Student: The target is a response regulator transcription factor from Sodaliphilus pleomorphus: MMPTRVTIILPNAVEAVGLRHIVEEVSTASVSCYAALDATTARVVSKSDWYVTDESTFTAHTSFFLPKKDKTIVLTHQSSQVESSPYLLSVNDPEEIVITNVRRLLDTQNDCKAQSKLTQRETSVLKLVANGLTNKMIADRLNISVNTVLSHRKNITAKLGIKSVSGLSVYAIMNGIISLPDA

The starting design is a 72-residue minibinder: DERLKKKMEFGLSFYMNRMVVAYEQIMKLREEARKTGSKEIKEEIKKKKREFLQLIQQYDSLKREYRRLFGQ

Structure prediction before any mutation:
Amino acid sequence: MMPTRVTIILPNAVEAVGLRHIVEEVSTASVSCYAALDATTARVVSKSDWYVTDESTFTAHTSFFLPKKDKTIVLTHQSSQVESSPYLLSVNDPEEIVITNVRRLLDTQNDCKAQSKLTQRETSVLKLVANGLTNKMIADRLNISVNTVLSHRKNITAKLGIKSVSGLSVYAIMNGIISLPDA
Amino acid sequence: DERLKKKMEFGLSFYMNRMVVAYEQIMKLREEARKTGSKEIKEEIKKKKREFLQLIQQYDSLKREYRRLFGQ
């Protein structure tokens, strides 16, 4: 059995050292630390079990992190007064709260359960809808009838409760199906 | 229980709508940046992306709690 792999990507070295210590204190995970995410590093660490990063790094690399959001912990300097997120970690909380939260996050059993997801064909249709293709263009691209496209869109709407193209695009981005466009 | 469930479902819809608005604002700014090449507009896009990602975290937090309480 391979050990859990935790990758820390933090430009602040003191935070990185502190987080490594805490992760090693509460788990048997193998920890790797990087100051930044570049193309080479992204390839090397793409299959980690957990990621720890800060907000600026996360937003600079959304194509890497959004597909992995259910296993990415983001450090914040805000207190936990605003709605608590299980994947946000406040560095301003008391030490014991921080340690407890890291332990909880690494030991989650209910966070990333297999969700009822779209079928492979429905995901393909969703990608094309989110990219702005018409039903006729989707049908042509996938070599299926327009009526079949409409049936898939009906099933997508029923499963997601989302009818608008912008809403489907947001959903696709949230789940890593497409990337949030860079500038 | 059913009333709490419906209130949380309303909240999820509210956050989704806020994310859609932010997404549409990003797409408008991207078109403007493509036409002008403005560095100021590119910085505004980065700010809006941070806002959008924060909304995702808020939505995900509510969705997780909803799933915990109601198994969905």

How does it sit?

Tutor: Two helices meet the target. From the first, Met19, Val20 and Tyr23 cover a helical target patch that includes Val170, Ile173 and Met174, joined by Phe52, Ile56 and Tyr59 from the second. Binder Arg30 and Lys49 reach the target's tail loop around Asp182. Every structure and outcome here reflects a computed view of the interface rather than a laboratory measurement.

Student: Do Glu24 to Tyr and Arg64 to Gly strengthen the binder's predicted hold?

Tutor: No, predicted binding weakens. Tyr24 still touches target Ser166 but loses glutamate's hydrogen bond, while Gly64 gives up target Pro86 and Tyr87. Either loss could be responsible.

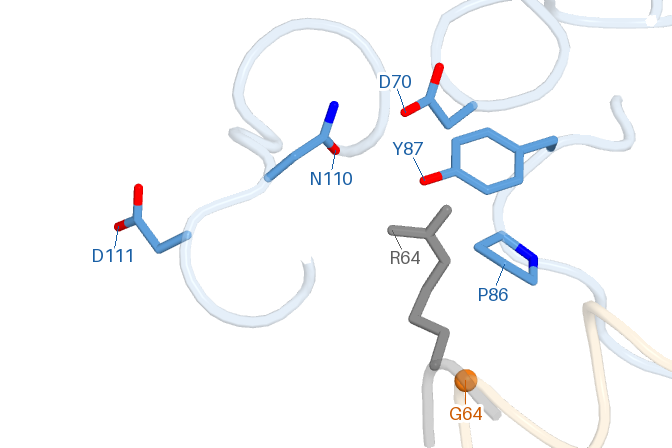
Arg64 to Gly near target Pro86 and Tyr87, with the old side chain gray, the new one orange and target residues blue. Here and below, any dashes link polar atoms that lie close in one sampled model; the description keeps to bonds found in a majority of the models.

Student: How does the Lys49 to Val mutant stack up against the current lead, still the starting design?

Tutor: Behind it in the predictions. Valine keeps contact with target Leu180 but cannot form lysine's salt bridge to Asp182, suggesting that a long, positive side chain suits this spot.

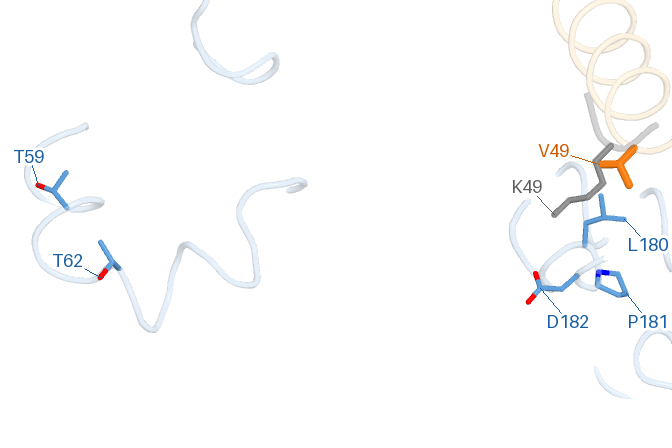
Lys49 to Val, with target Leu180, Pro181 and Asp182.

Student: Do Met19 to Phe and Glu24 to His leave predicted affinity intact?

Tutor: No, predicted affinity drops sharply. Met19 lies against target Val170 and Met174 in the lead, and Glu24 bonds to Ser166. The mutant has no reliable placement, so contacts cannot assign the blame.

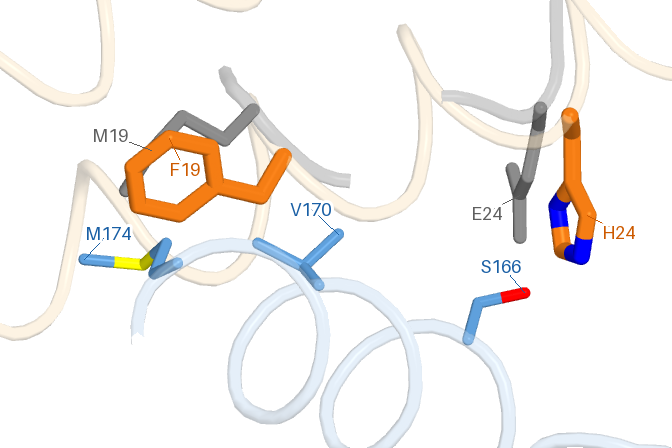
Met19 to Phe and Glu24 to His, overlaid on the earlier pose with target Ser166, Val170 and Met174.

Student: Is the modelled effect of Tyr59 to Leu positive, negative or null?

Tutor: Negative. Leucine still meets target Met174, but the binder shifts and its Asp60 loses a salt bridge to target Lys69. The larger aromatic ring may help seat the second helix.

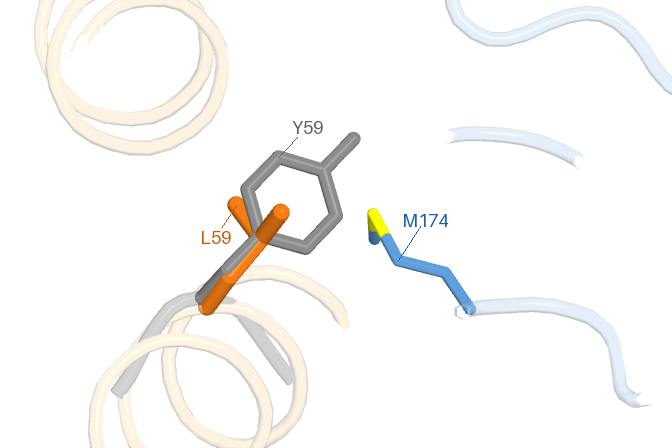
Tyr59 to Leu beside target Met174, with the old binder overlaid on the new pose.

Student: Do Phe52 to Tyr and Ile56 to Leu strengthen computed binding?

Tutor: No, it is predicted to be far weaker, with no dependable pose. Phe52 normally nestles against target Val170, Ile173 and Leu180, and Ile56 against Met174. Burying a hydroxyl there could be costly, though leucine's different branching may also matter.

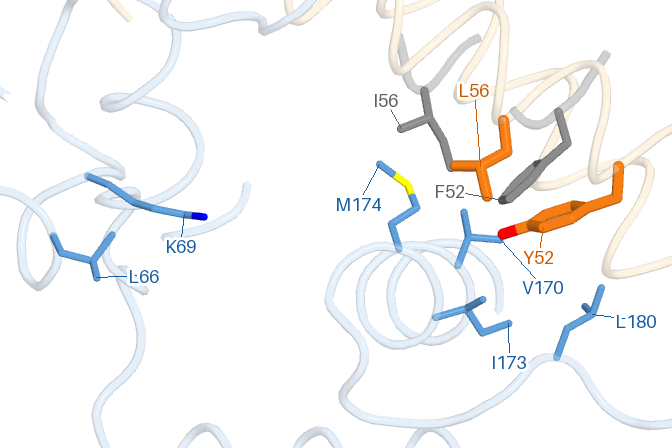
Phe52 to Tyr and Ile56 to Leu, with target Val170, Ile173, Met174 and Leu180.

Student: How does Tyr23 to Lys compare with the current lead?

Tutor: Far behind in predicted binding, and its placement is uncertain. Tyrosine spans target Ser166, Ser169, Val170 and Ile173, a surface that a slender, charged lysine probably covers poorly.

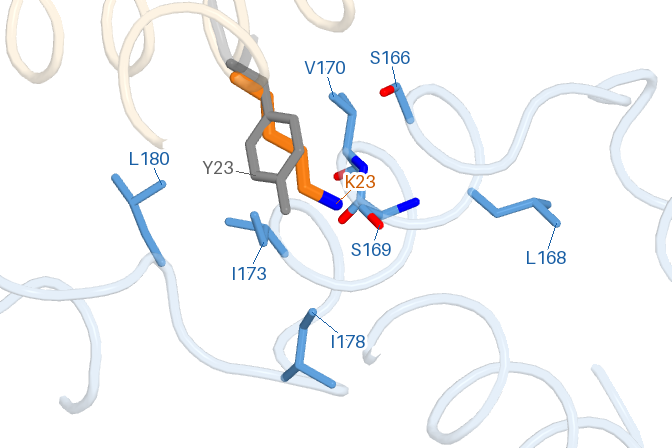
Tyr23 to Lys, overlaid on the earlier pose with target Ser166, Ser169, Val170 and Ile173.

Student: Does expected affinity survive Val20 to Asp with Arg64 to Ile?

Tutor: No, it is expected to fall steeply, and no convincing pose emerges. Aspartate puts charge where valine meets the target's nonpolar Val170, while isoleucine cannot make arginine's hydrogen bond to target Tyr87. Both might contribute.

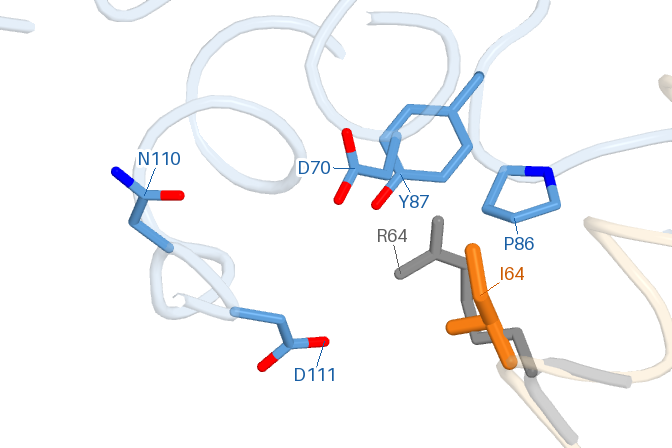
Arg64 to Ile, with target Pro86 and Tyr87.

Student: What is the predicted effect of Val20 to Tyr?

Tutor: Negative. Tyrosine keeps target Val170 and adds Gly167, and binder Met16 gains target Met174, but binder Glu24 no longer rests against target Ser166. Perhaps the ring is too bulky here.

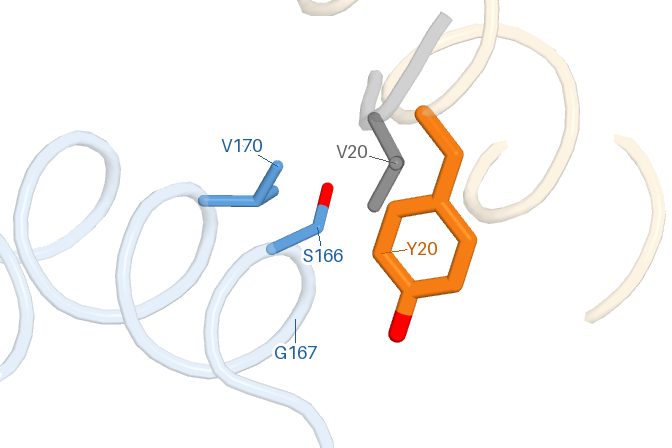
Val20 to Tyr, with target Ser166, Gly167 and Val170.

Student: Does Lys49 to Arg strengthen the modelled hold?

Tutor: Yes, predicted binding strengthens, and this becomes the current lead. In place of lysine's salt bridge, arginine lies against target Leu180 and Asp182 and hydrogen-bonds to the backbone of Leu180 and Pro181. Its several hydrogen-bond donors plausibly suit the loop's carbonyls.

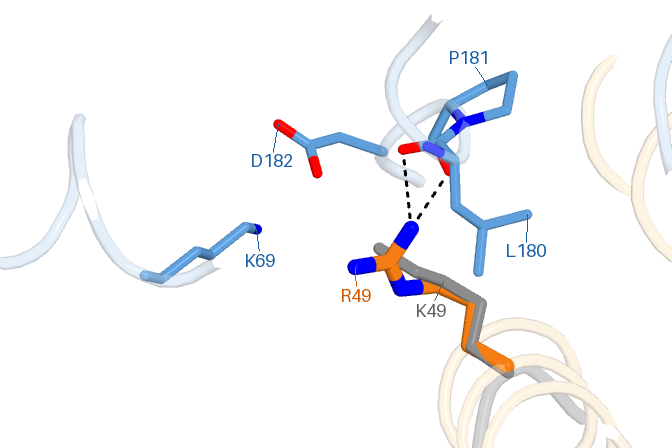
Lys49 to Arg, overlaid on the new pose with target Leu180, Pro181 and Asp182.

Student: How does adding Leu53 to Lys stack up against that lead?

Tutor: Behind it, by prediction. In the lead, this second-helix leucine rests on target Leu180. Lysine only grazes it and the binder shifts, consistent with a need for nonpolar contact.

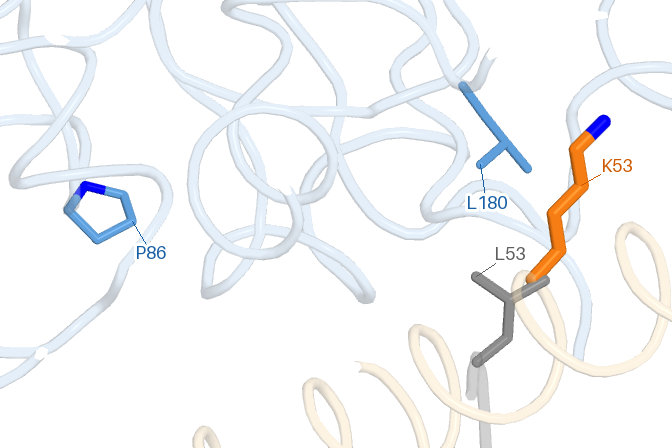
Leu53 to Lys, with target Pro86 and Leu180.

Student: Does Ile56 to Met leave computed affinity unchanged?

Tutor: No, computed affinity actually increases, so Met56 joins Arg49 in the current lead. Both side chains touch target Met174, but flexible methionine may fit better. Elsewhere, binder Tyr23 gains target Pro181, and binder Lys42 gains target Ala183.

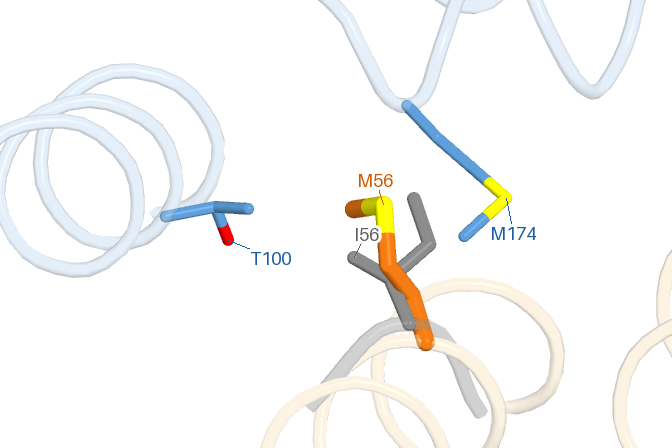
Ile56 to Met, overlaid on the new pose with target Thr100 and Met174.

Student: Is the effect of Phe52 to His with Leu53 to Ala positive, negative or null?

Tutor: Strongly negative in the predictions. His52 keeps target Leu180 but loses Val170 and Ile173, and Ala53 trades Leu180 for target Ile97. The binder moves, and its Met56 leaves target Met174. Lost hydrophobic bulk is a likely cause, though neither mutation is isolated.

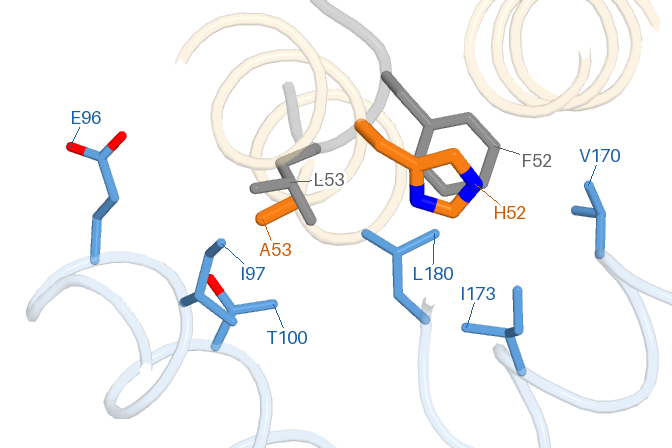
Phe52 to His and Leu53 to Ala, with target Ile97, Val170, Ile173 and Leu180.

Student: Do Met27 to Gln and Arg64 to Phe strengthen predicted binding?

Tutor: No, the prediction stays roughly where it was, and neither is kept. Gln27 loosens methionine's contact with target Pro181. Arg64 has no stable partner by now, while Phe64 meets target Ser85. The effects may be small or may cancel.

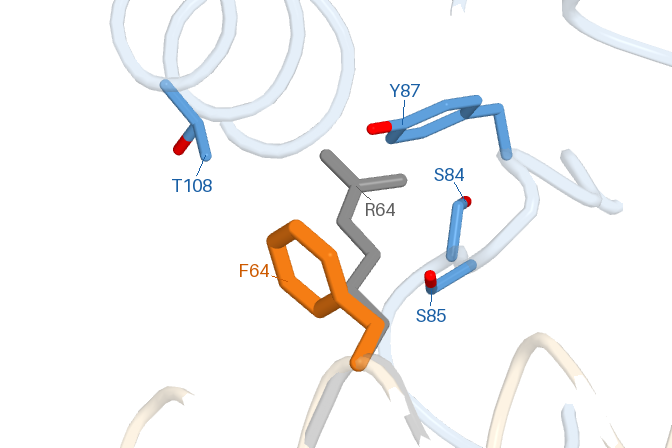
Arg64 to Phe, overlaid on the new pose with target Ser84, Ser85 and Tyr87.

Student: Where does Lys42 to Arg stand against the current lead?

Tutor: Roughly level as modelled, so lysine stays. Arginine only brushes target Ala183, but nearby binder Lys46 picks up that contact, perhaps compensating.

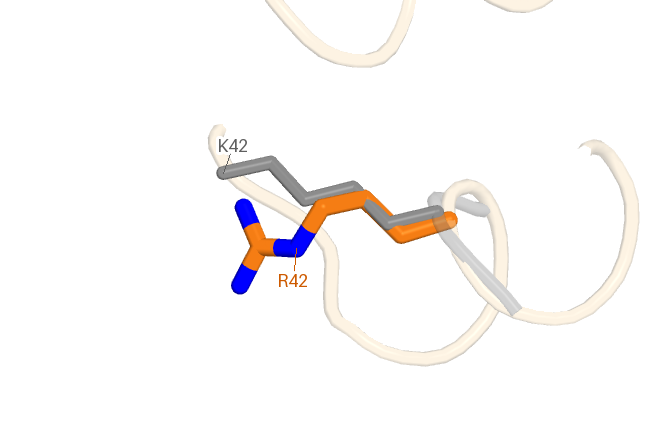
Lys42 to Arg, overlaid on the new pose with no target residue close enough to draw.

Student: Does Tyr23 to Thr leave expected affinity intact?

Tutor: No, expected affinity plunges. Threonine scarcely reaches target Val170 and Ile173 and loses the ring's other contacts, while binder Glu24 lets go of target Ser166. As with lysine, the broad ring seems hard to replace.

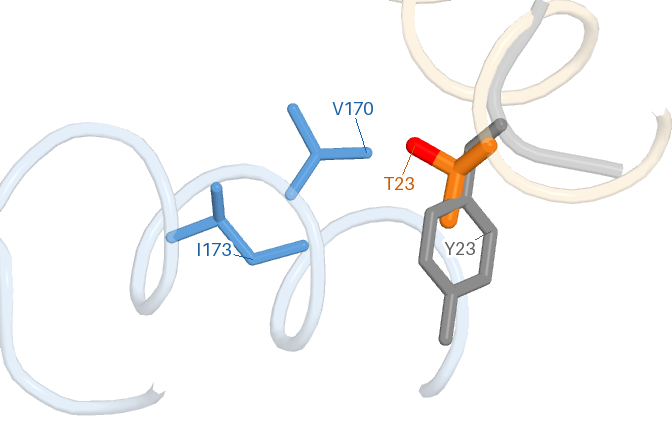
Tyr23 to Thr, overlaid on the new pose with target Val170 and Ile173.

Student: What is the computed effect of Met16 to Phe with Ala33 to Tyr?

Tutor: Positive, and both first-helix mutations enter the current lead. Phe16 keeps methionine's contact with target Met174 and adds Ile162, Gly167 and Val170. Tyr33 reaches target Ala183, where alanine has no lasting contact. Either ring, or both, could help by covering more surface.

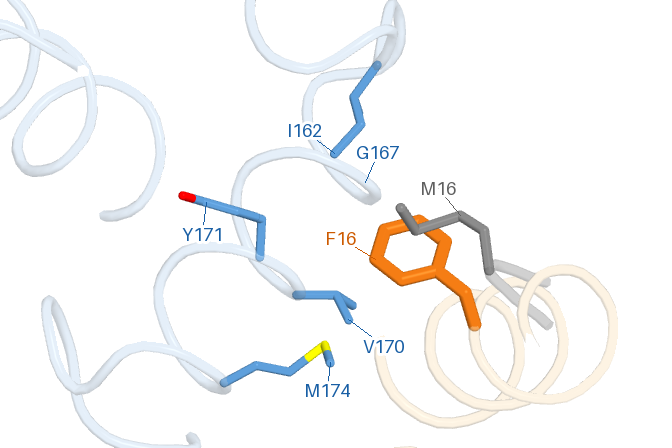
Met16 to Phe, with target Ile162, Gly167, Val170 and Met174.

Student: Does Tyr59 to Trp strengthen the predicted hold?

Tutor: No, predicted binding is about the same, so tyrosine stays. The pose shifts, but either ring touches target Met174, and the extra bulk brings no evident benefit.

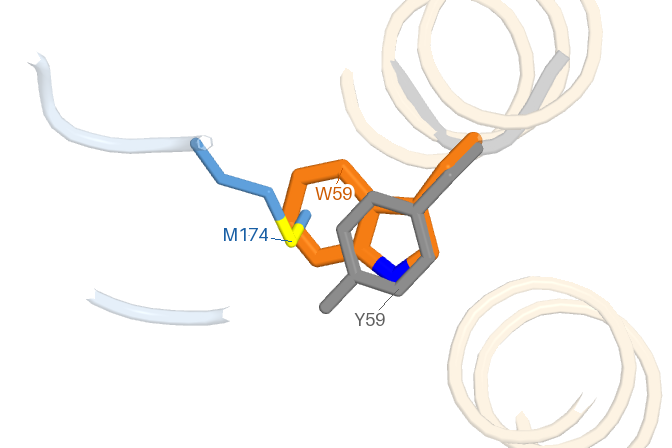
Tyr59 to Trp, with target Met174.

Student: Which design comes out best?

Tutor: The one carrying Met16 to Phe, Ala33 to Tyr, Lys49 to Arg and Ile56 to Met. It has a confidently modelled interface and is predicted to bind far better than the start: DERLKKKMEFGLSFYFNRMVVAYEQIMKLREEYRKTGSKEIKEEIKKKRREFLQLMQQYDSLKREYRRLFGQ

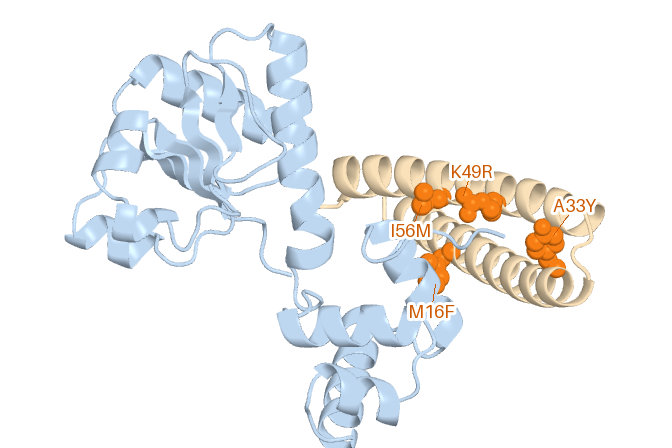
The final complex, with the target pale blue, the binder pale orange and side chains changed from the start as orange spheres.

Student: So what does this target want from a binder?

Tutor: The predictions favor broad nonpolar coverage of target Val170, Ile173, Met174 and Leu180. On the binder, that means rings at Tyr23 and position 59, compact Val20, hydrophobic Leu53 and flexible Met56. Phe16, Met19 and Phe52 also cover this patch, though their support comes from paired mutations.

At the edges, the predictions favor Arg49 bonding to the target's tail backbone and, less certainly, Glu24 bonding to target Ser166 and Tyr33 reaching target Ala183. They argue against putting charged or more polar side chains on the nonpolar patch, shrinking binder positions 23, 49 or 59, or crowding position 20.